# Shaping a nanobody against a bacterial CpXC domain protein

The surface covered here combines an N-terminal helix and the extended stretch after it, the sides of several strands, and a long loop running into a short helix. It belongs to a bacterial CpXC domain-containing protein, and the binder is a nanobody. All structures and effects on binding below come from prediction, not from laboratory measurement.

Target: MINLAVILSNQTKKEVSVSIHENRTVNCPKCQHEQNITIWSSINAALNPDGRNKLFEGAINHFKCDKCQYESLIPVPLLYHDPDRKIAVHYFPPESMKKTEFLNQFDIYGKFIVANEVDFDVPEHLMDVHIVFNMNELVNYIIFREMLLEFHQQKQSKTDPGLN

Starting nanobody: QVQLQESGGGVVGPGGSLRLACAFSGRTSNLLSMAWFRQTPGEERDFVAAIEWSDGSTSYGDFVEGRFTITRDNAKNTVNLQMNFLKPEDTADYYCAALFEIRAFLILVYWGQGTQVTVSS

Computed backbone of the complex, before any changes:
Amino acid sequence: MINLAVILSNQTKKEVSVSIHENRTVNCPKCQHEQNITIWSSINAALNPDGRNKLFEGAINHFKCDKCQYESLIPVPLLYHDPDRKIAVHYFPPESMKKTEFLNQFDIYGKFIVANEVDFDVPEHLMDVHIVFNMNELVNYIIFREMLLEFHQQKQSKTDPGLN
Amino acid sequence: QVQLQESGGGVVGPGGSLRLACAFSGRTSNLLSMAWFRQTPGEERDFVAAIEWSDGSTSYGDFVEGRFTITRDNAKNTVNLQMNFLKPEDTADYYCAALFEIRAFLILVYWGQGTQVTVSS
């Protein structure tokens, strides 16, 4: 269930994507203790920088029982989008690969089939989103892309003295 | 290209009423919902009301307190916000937004230019 009030109230610009999260009441699978958790389905790192920090700390979609301290990953899809760096990567639980509905979204090369009926501009980096099936792969891809961006920025700012 | 145009803003006394309209153009495929937000200078946008496109269900910001009603007119591709019992604190720029889901959890938002509502004695 999408919470529009939370998603859109944090925007200060005309942006094309949003963070998606919801509060859900769950029972601990070990001790049945009832507690509220926040489940993230997408993170826009420019709008919600704290979401990136929580992701890197391992806190996103992580269940820890307040009573018995049982811990587990909550296996839900997660889109990470950094519009400033043009990074987009989508985690899917591996069991998603068993579903025809999931597979029908991709061509034979593993790219999302982009619907040509879309009547609005979609940024190119959101049309070709990187797919991972492990949360560590998600974090490592983000780190790799951030390091790659920094590397090329430093390479551009360093000039050979040139022979005058 | 999705385009949104708000209208119906203006100046009204306390307790008065205004009806805002948002006309949109473009395909409605993947349209998830239409919403109204408001903003005062220097603040983030506050949620006012939304209507889900598939089943017409509505939701409202807490400050609305039953005073506003969002409706849609599918024949005219418009969404309306009826605002009753207006208070000075309702003074703001009111923005229409359209939300599209391109694929799982990728939601794109398109904003209108806004229409000014002023409530003054």
């Amino acid at each position: 269930m999408i919470n529009l009030a939370v998603i859109l109230s944090n925007q200060t610009k005309k942006e094309v994507s949003v963070s998606i999260h919801e509060n859900r009441t769950v029972n601990c699978p070990k001790c049945q203790h009832e507690q509220n958790i926040t489940i993230w389905s997408s993170i826009n790192a420019a709008l919600n920088p704290d979401g990136r920090n929580k992701l890197f700390e391992g806190a996103i979609n992580h269940f820890k029982c307040d009573k018995c301290q049982y811990e587990s990953l909550i296996p839900v899809p997660l889109l990470y989008h950094d519009p400033d760096r043009k990074i987009a990567v989508h985690y899917f639980p591996p069991e998603s690969m068993k579903k025809t509905e999931f597979l029908n979204q991709f061509d034979i090369y593993g790219k999302f089939i982009v619907a040509n009926e879309v009547d609005f501009d979609v940024p190119e980096h959101l049309m070709d989103v990187h797919i991972v099936f492990n949360m560590n792969e998600l974090v490592n891809y983000i780190i790799f892309r951030e390091m790659l961006l920094e590397f090329h920025q430093q390479k551009q700012s360093k000039t050979d003295p040139g022979l005058n | 290209q999705v385009q949104l145009q708000e209208s119906g803003g203006g100046v009204v006394g306390p307790g008065g009423s205004l009806r805002l309209a948002c006309a949109f153009s473009g395909r409605t495929s993947n349209l998830l919902s239409m919403a109204w937000f408001r903003q005062t200078p220097g603040e983030e946008r506050d949620f006012v009301a939304a209507i889900e496109w598939s089943d017409g269900s509505t939701s409202y910001g807490d400050f609305v307190e039953g005073r506003f009603t969002i409706t849609r007119d599918n024949a005219k591709n418009t969404v309306n916000l009826q605002m009753n019992f207006l208070k000075p604190e309702d003074t703001a720029d009111y923005y229409c937004a359209a939300l599209f889901e391109i694929r799982a959890f990728l939601i794109l938002v398109y904003w209108g230019q806004g229409t000014q509502v002023t409530v003054s004695s």

Numbering runs sequentially along each chain, without an antibody scheme. Edited residues always belong to the nanobody. Each step modifies the best design so far, initially the starting sequence, which the calculation cannot place reliably on the target.

## CDR3 and CDR1

Problem 1: What happens with tryptophan in place of Arg103 and leucine in place of Ile107, both in CDR3?

Solution: Predicted binding is weaker, and the edits are dropped. Neither design has a reliable placement, so contacts cannot explain the difference.

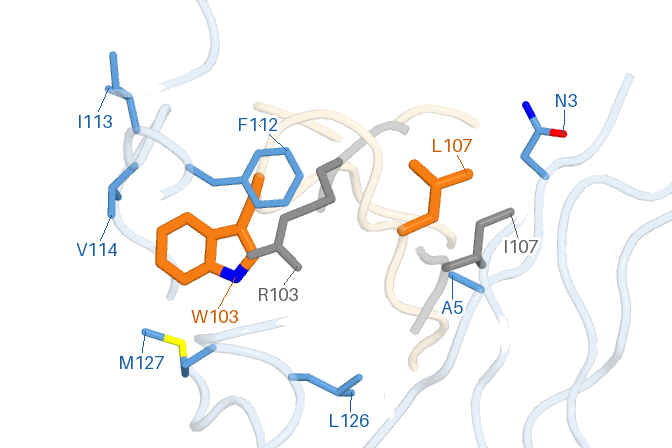
Positions 103 and 107 with target Phe112, Leu126 and Met127, showing old side chains in gray, new ones in orange and target residues in blue. Only one of the repeated predictions is pictured each time, with dashes for its possible hydrogen bonds; the text follows the consensus of the predictions, so the two can differ.

Problem 2: What about isoleucine in place of Ser29 in CDR1, with glutamine in place of Phe100 in CDR3?

Solution: The calculation disfavors the pair. The binding mode remains undefined, offering no explanation, and the starting design stays.

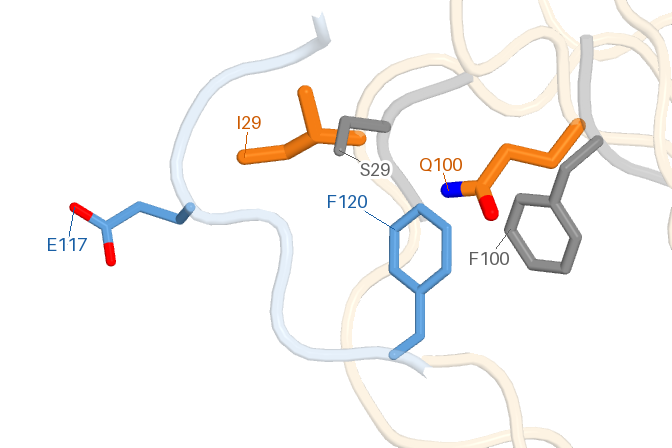
The edits at 29 and 100, with target Glu117 and Phe120.

## The middle of CDR3

Problem 3: How does the nanobody fare with phenylalanine in place of Ile102 and leucine in place of Phe105?

Solution: Predicted binding is stronger, and both edits are kept. A well-defined complex appears. Phe102 nestles among the target's Val118, Phe120, Val122 and Met127, a greasy patch suited to an aromatic ring, while Leu105 meets target Ser41, Pro77 and His90.

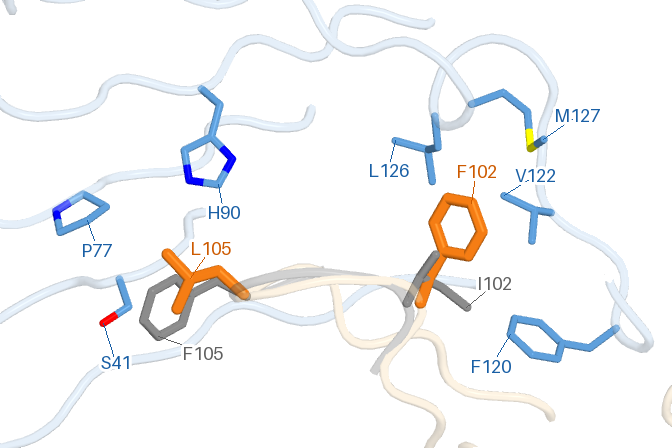
The edits at 102 and 105, with target Phe120, Met127, Pro77 and His90.

Problem 4: What does tryptophan in place of Arg103 do on its own?

Solution: It is predicted to be harmful and is discarded. Arg103 lies against target Phe112 and hydrogen-bonds to the backbone of target Leu126. With tryptophan the placement becomes uncertain, perhaps because a rigid ring cannot match arginine's reach.

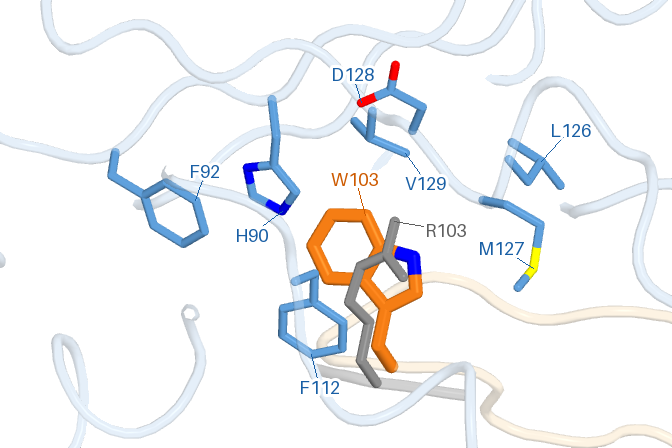
Tryptophan in place of Arg103, with target Phe112, Leu126 and Met127.

Problem 5: What follows from phenylalanine in place of Ile107 and isoleucine in place of Leu108?

Solution: The pair is predicted to be deleterious and is set aside. Ile107 touches target Ile2, Val18 and Ile20 and pairs backbones with Val18. Leu108 contacts target Val16, Ser17, Phe120 and Val122. The edits leave no dependable complex, though either could be responsible.

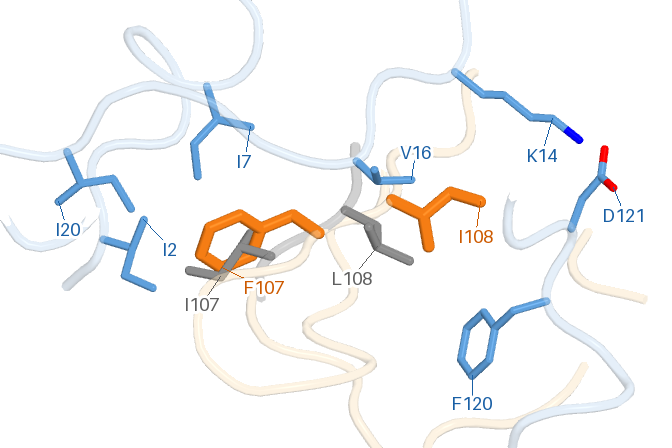
The edits at 107 and 108, with target Val16, Ile20 and Phe120.

Problem 6: What if isoleucine returns in place of Phe102?

Solution: Predicted binding weakens, so Phe102 stays. Without the ring against the target's Phe120 patch, the defined placement is lost. Leu105 alone therefore cannot account for the gain in step 3.

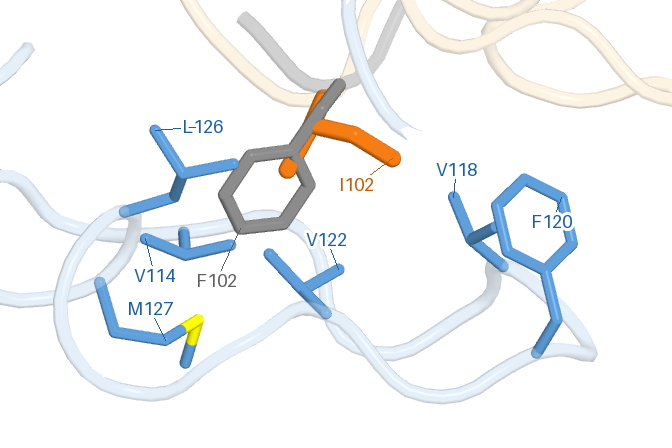
Isoleucine in place of Phe102, with target Val118, Phe120 and Met127.

Problem 7: How about tyrosine in place of Arg103, with isoleucine in place of Leu108?

Solution: The calculation strongly disfavors them, and neither is retained. Arg103's hydrogen bond and Leu108's packing give way to an uncertain arrangement, and the two effects cannot be separated.

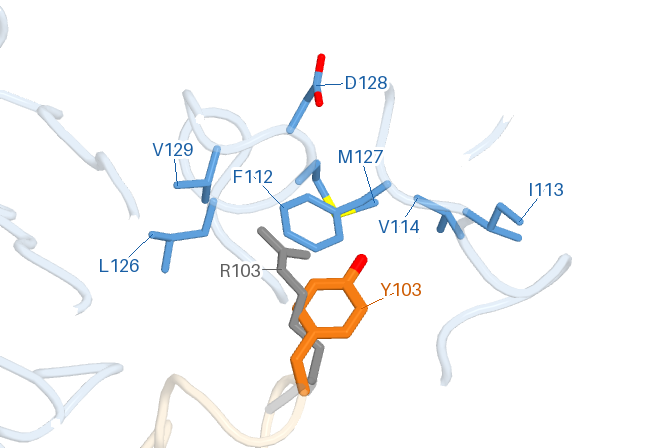
Tyrosine in place of Arg103, overlaid on the earlier design's pose, with target Phe112 and Leu126.

Problem 8: What comes of leucine in place of Phe100 and phenylalanine in place of Leu105?

Solution: Predicted binding is much stronger, making this the best design so far. Position 100 still rests on target Phe120. Position 105 keeps target Ser41 but trades Pro77 and His90 for Ile2 and Ile20, good nonpolar partners for a ring. The nanobody's framework also engages: Glu44 touches target Lys13, and Arg45 pairs backbones with target Thr12. Neither edit can take sole credit.

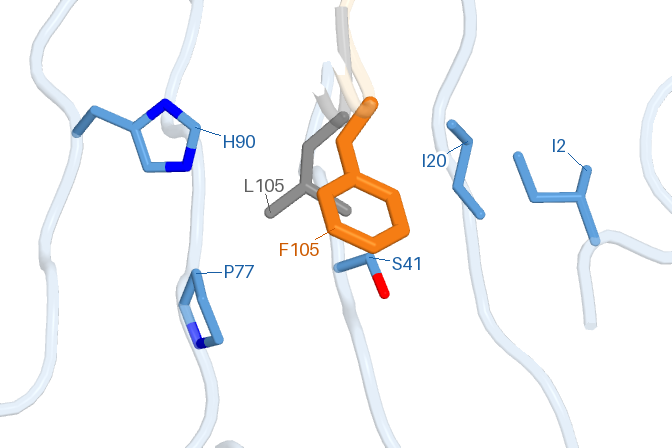
Phenylalanine in place of Leu105, with target Ile2, Ile20 and Ser41.

Problem 9: What is the effect of asparagine in place of Arg103?

Solution: It is predicted to be very harmful, so arginine remains. Arg103 now hydrogen-bonds to the backbone of both Leu126 and Met127 on the target. Asparagine keeps the contact with target Phe112 but loses these bonds, probably because it is too short.

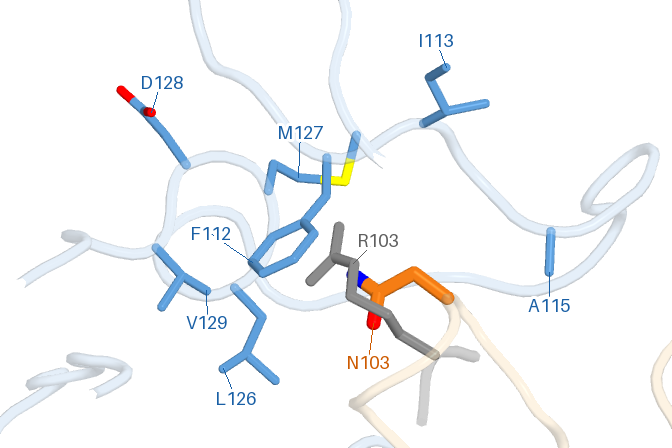
Asparagine in place of Arg103, with target Phe112, Leu126 and Met127.

## CDR3 and its neighbors

Problem 10: What happens with isoleucine in place of Leu99 and threonine in place of Phe102?

Solution: Predicted binding is far weaker, and the pair is dropped. Leu99 had rested on target Leu8 and Phe102 on the Phe120 patch, but now no reliable complex emerges. Small, polar threonine plausibly covers that patch poorly, though the edit at 99 may contribute.

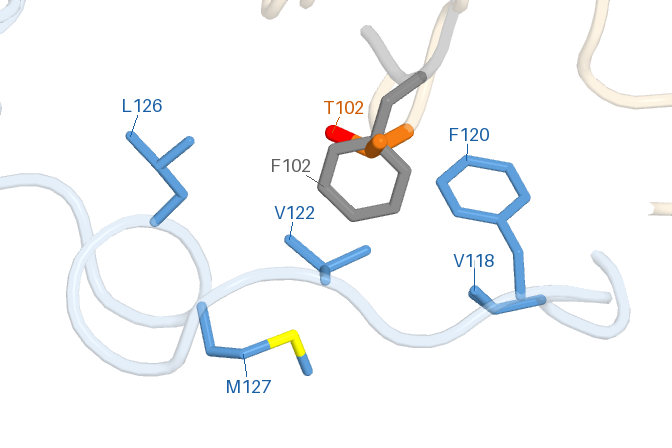
Threonine in place of Phe102, with target Val118, Phe120 and Met127.

Problem 11: And isoleucine in place of Leu99, with leucine in place of Ala104?

Solution: These are strongly disfavored by the calculation and are not kept. Ile99 only grazes target Leu4 and Leu8, while position 104 merely brushes target His90, as before. The nanobody's Leu32 and Ala35 lose contact with the target's N-terminal helix. Isoleucine's branching near the backbone may fit badly, but the edit is never tested alone.

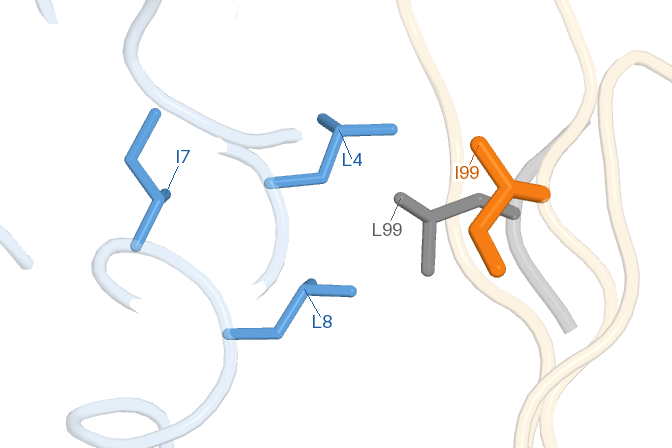
Isoleucine in place of Leu99, with target Leu4, Ile7 and Leu8.

Problem 12: What results from tyrosine in place of both Ser33, in CDR1, and Arg103?

Solution: The combination is predicted to be deleterious and is abandoned. Tyr33 settles against target Ile2 and Leu4, where serine made only glancing contact with the helix. Tyr103 touches target Phe112 and Val114 but lacks arginine's hydrogen bonds, a loss that may outweigh the added packing.

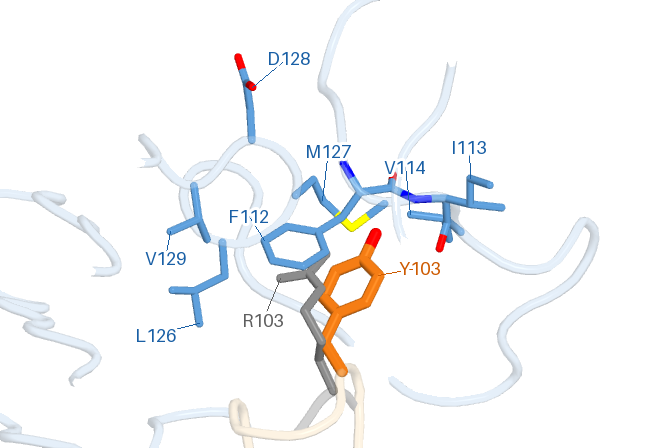
Tyrosine in place of Arg103, with target Phe112, Val114 and Leu126.

Problem 13: How does leucine in place of Arg103 compare?

Solution: Predicted binding is much weaker, and Arg103 stays. Leucine still touches target Phe112 but has no side-chain donor for the target backbone. Taken together, the replacements suggest that this site needs both length and hydrogen-bond donors.

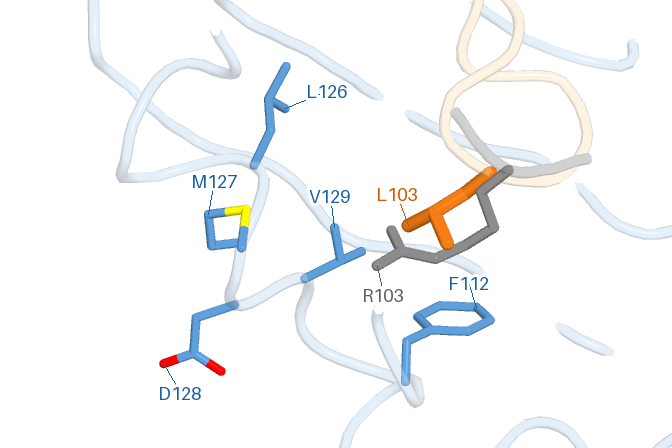
Leucine in place of Arg103, with target Phe112, Leu126 and Met127.

## CDR2 and the far end of CDR3

Problem 14: What does arginine in place of Glu52, in CDR2, do?

Solution: It is predicted to be beneficial and is carried forward. Glutamate touched target Leu4. Arginine keeps that contact, reaches target Met1 and hydrogen-bonds to the backbone of target Ile2. It can donate to a carbonyl where glutamate cannot, which may explain the gain, although contacts elsewhere shift too.

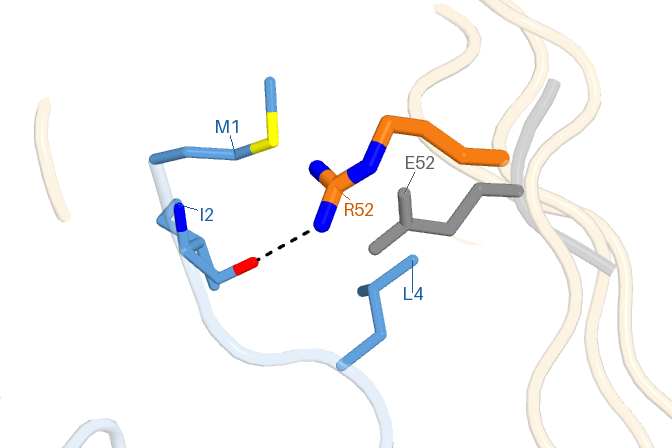
Arginine in place of Glu52, with target Met1, Ile2 and Leu4.

Problem 15: What about threonine in place of Ser59, also in CDR2?

Solution: The edit is predicted to be neutral, and serine stays. Both residues touch target Ala5, so the extra methyl group seems to add little.

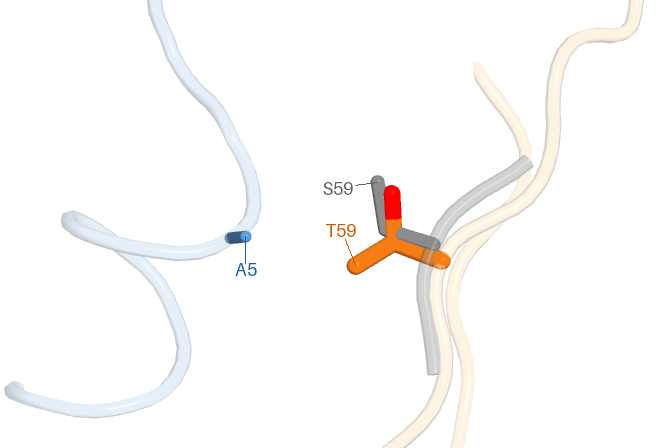
Threonine in place of Ser59, with target Ala5.

Problem 16: What follows from methionine in place of Leu108, in CDR3?

Solution: The calculation strongly disfavors it, so leucine is retained. Leu108 presses against target Phe120 and Val122, whereas methionine shifts to Val16, Ser17, Pro123 and Leu126. The nanobody's Gln1 also loses its hydrogen bond to target Asp121. Leucine's particular shape seems to suit this site.

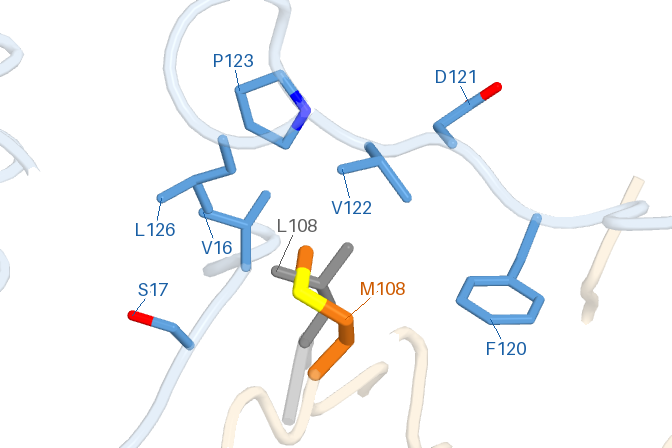
Methionine in place of Leu108, with target Val16, Phe120, Val122 and Leu126.

## The whole interface

The best design overall comes from step 14. It differs from the start by Arg52, Leu100 and Phe102, with its original Phe105 restored. Its modelled interface is well defined, and its predicted binding is far stronger than the start's.

Final nanobody: QVQLQESGGGVVGPGGSLRLACAFSGRTSNLLSMAWFRQTPGEERDFVAAIRWSDGSTSYGDFVEGRFTITRDNAKNTVNLQMNFLKPEDTADYYCAALLEFRAFLILVYWGQGTQVTVSS

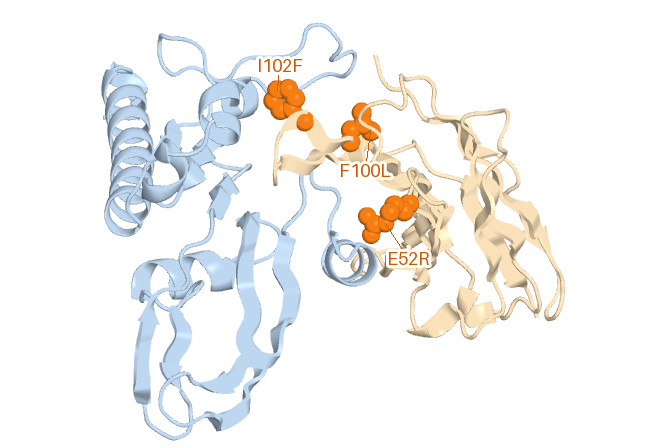
The final complex, with the target pale blue, the nanobody pale orange and side chains that differ from the start as orange spheres.

The predictions favor a largely nonpolar CDR3. The target's Phe120 patch takes an aromatic ring at 102, flanked by leucines at 100 and 108. Phe105 lies against target Ile20, Ser41, Pro77 and His90, and Leu99 against target Leu8, although these positions were edited only in pairs. The nanobody's Arg45, Ile107 and Val109 pair backbones with target Thr12, Val18 and Val16, respectively.

The predictions also favor long hydrogen-bond donors facing the target's backbone: Arg103 for Leu126 and Met127, and Arg52 for Ile2. They argue against smaller branched residues at 102, methionine at 108, and aromatic, short polar or purely nonpolar replacements at 103. Designs with isoleucine at 99 or 108 also fare poorly, though always alongside another edit.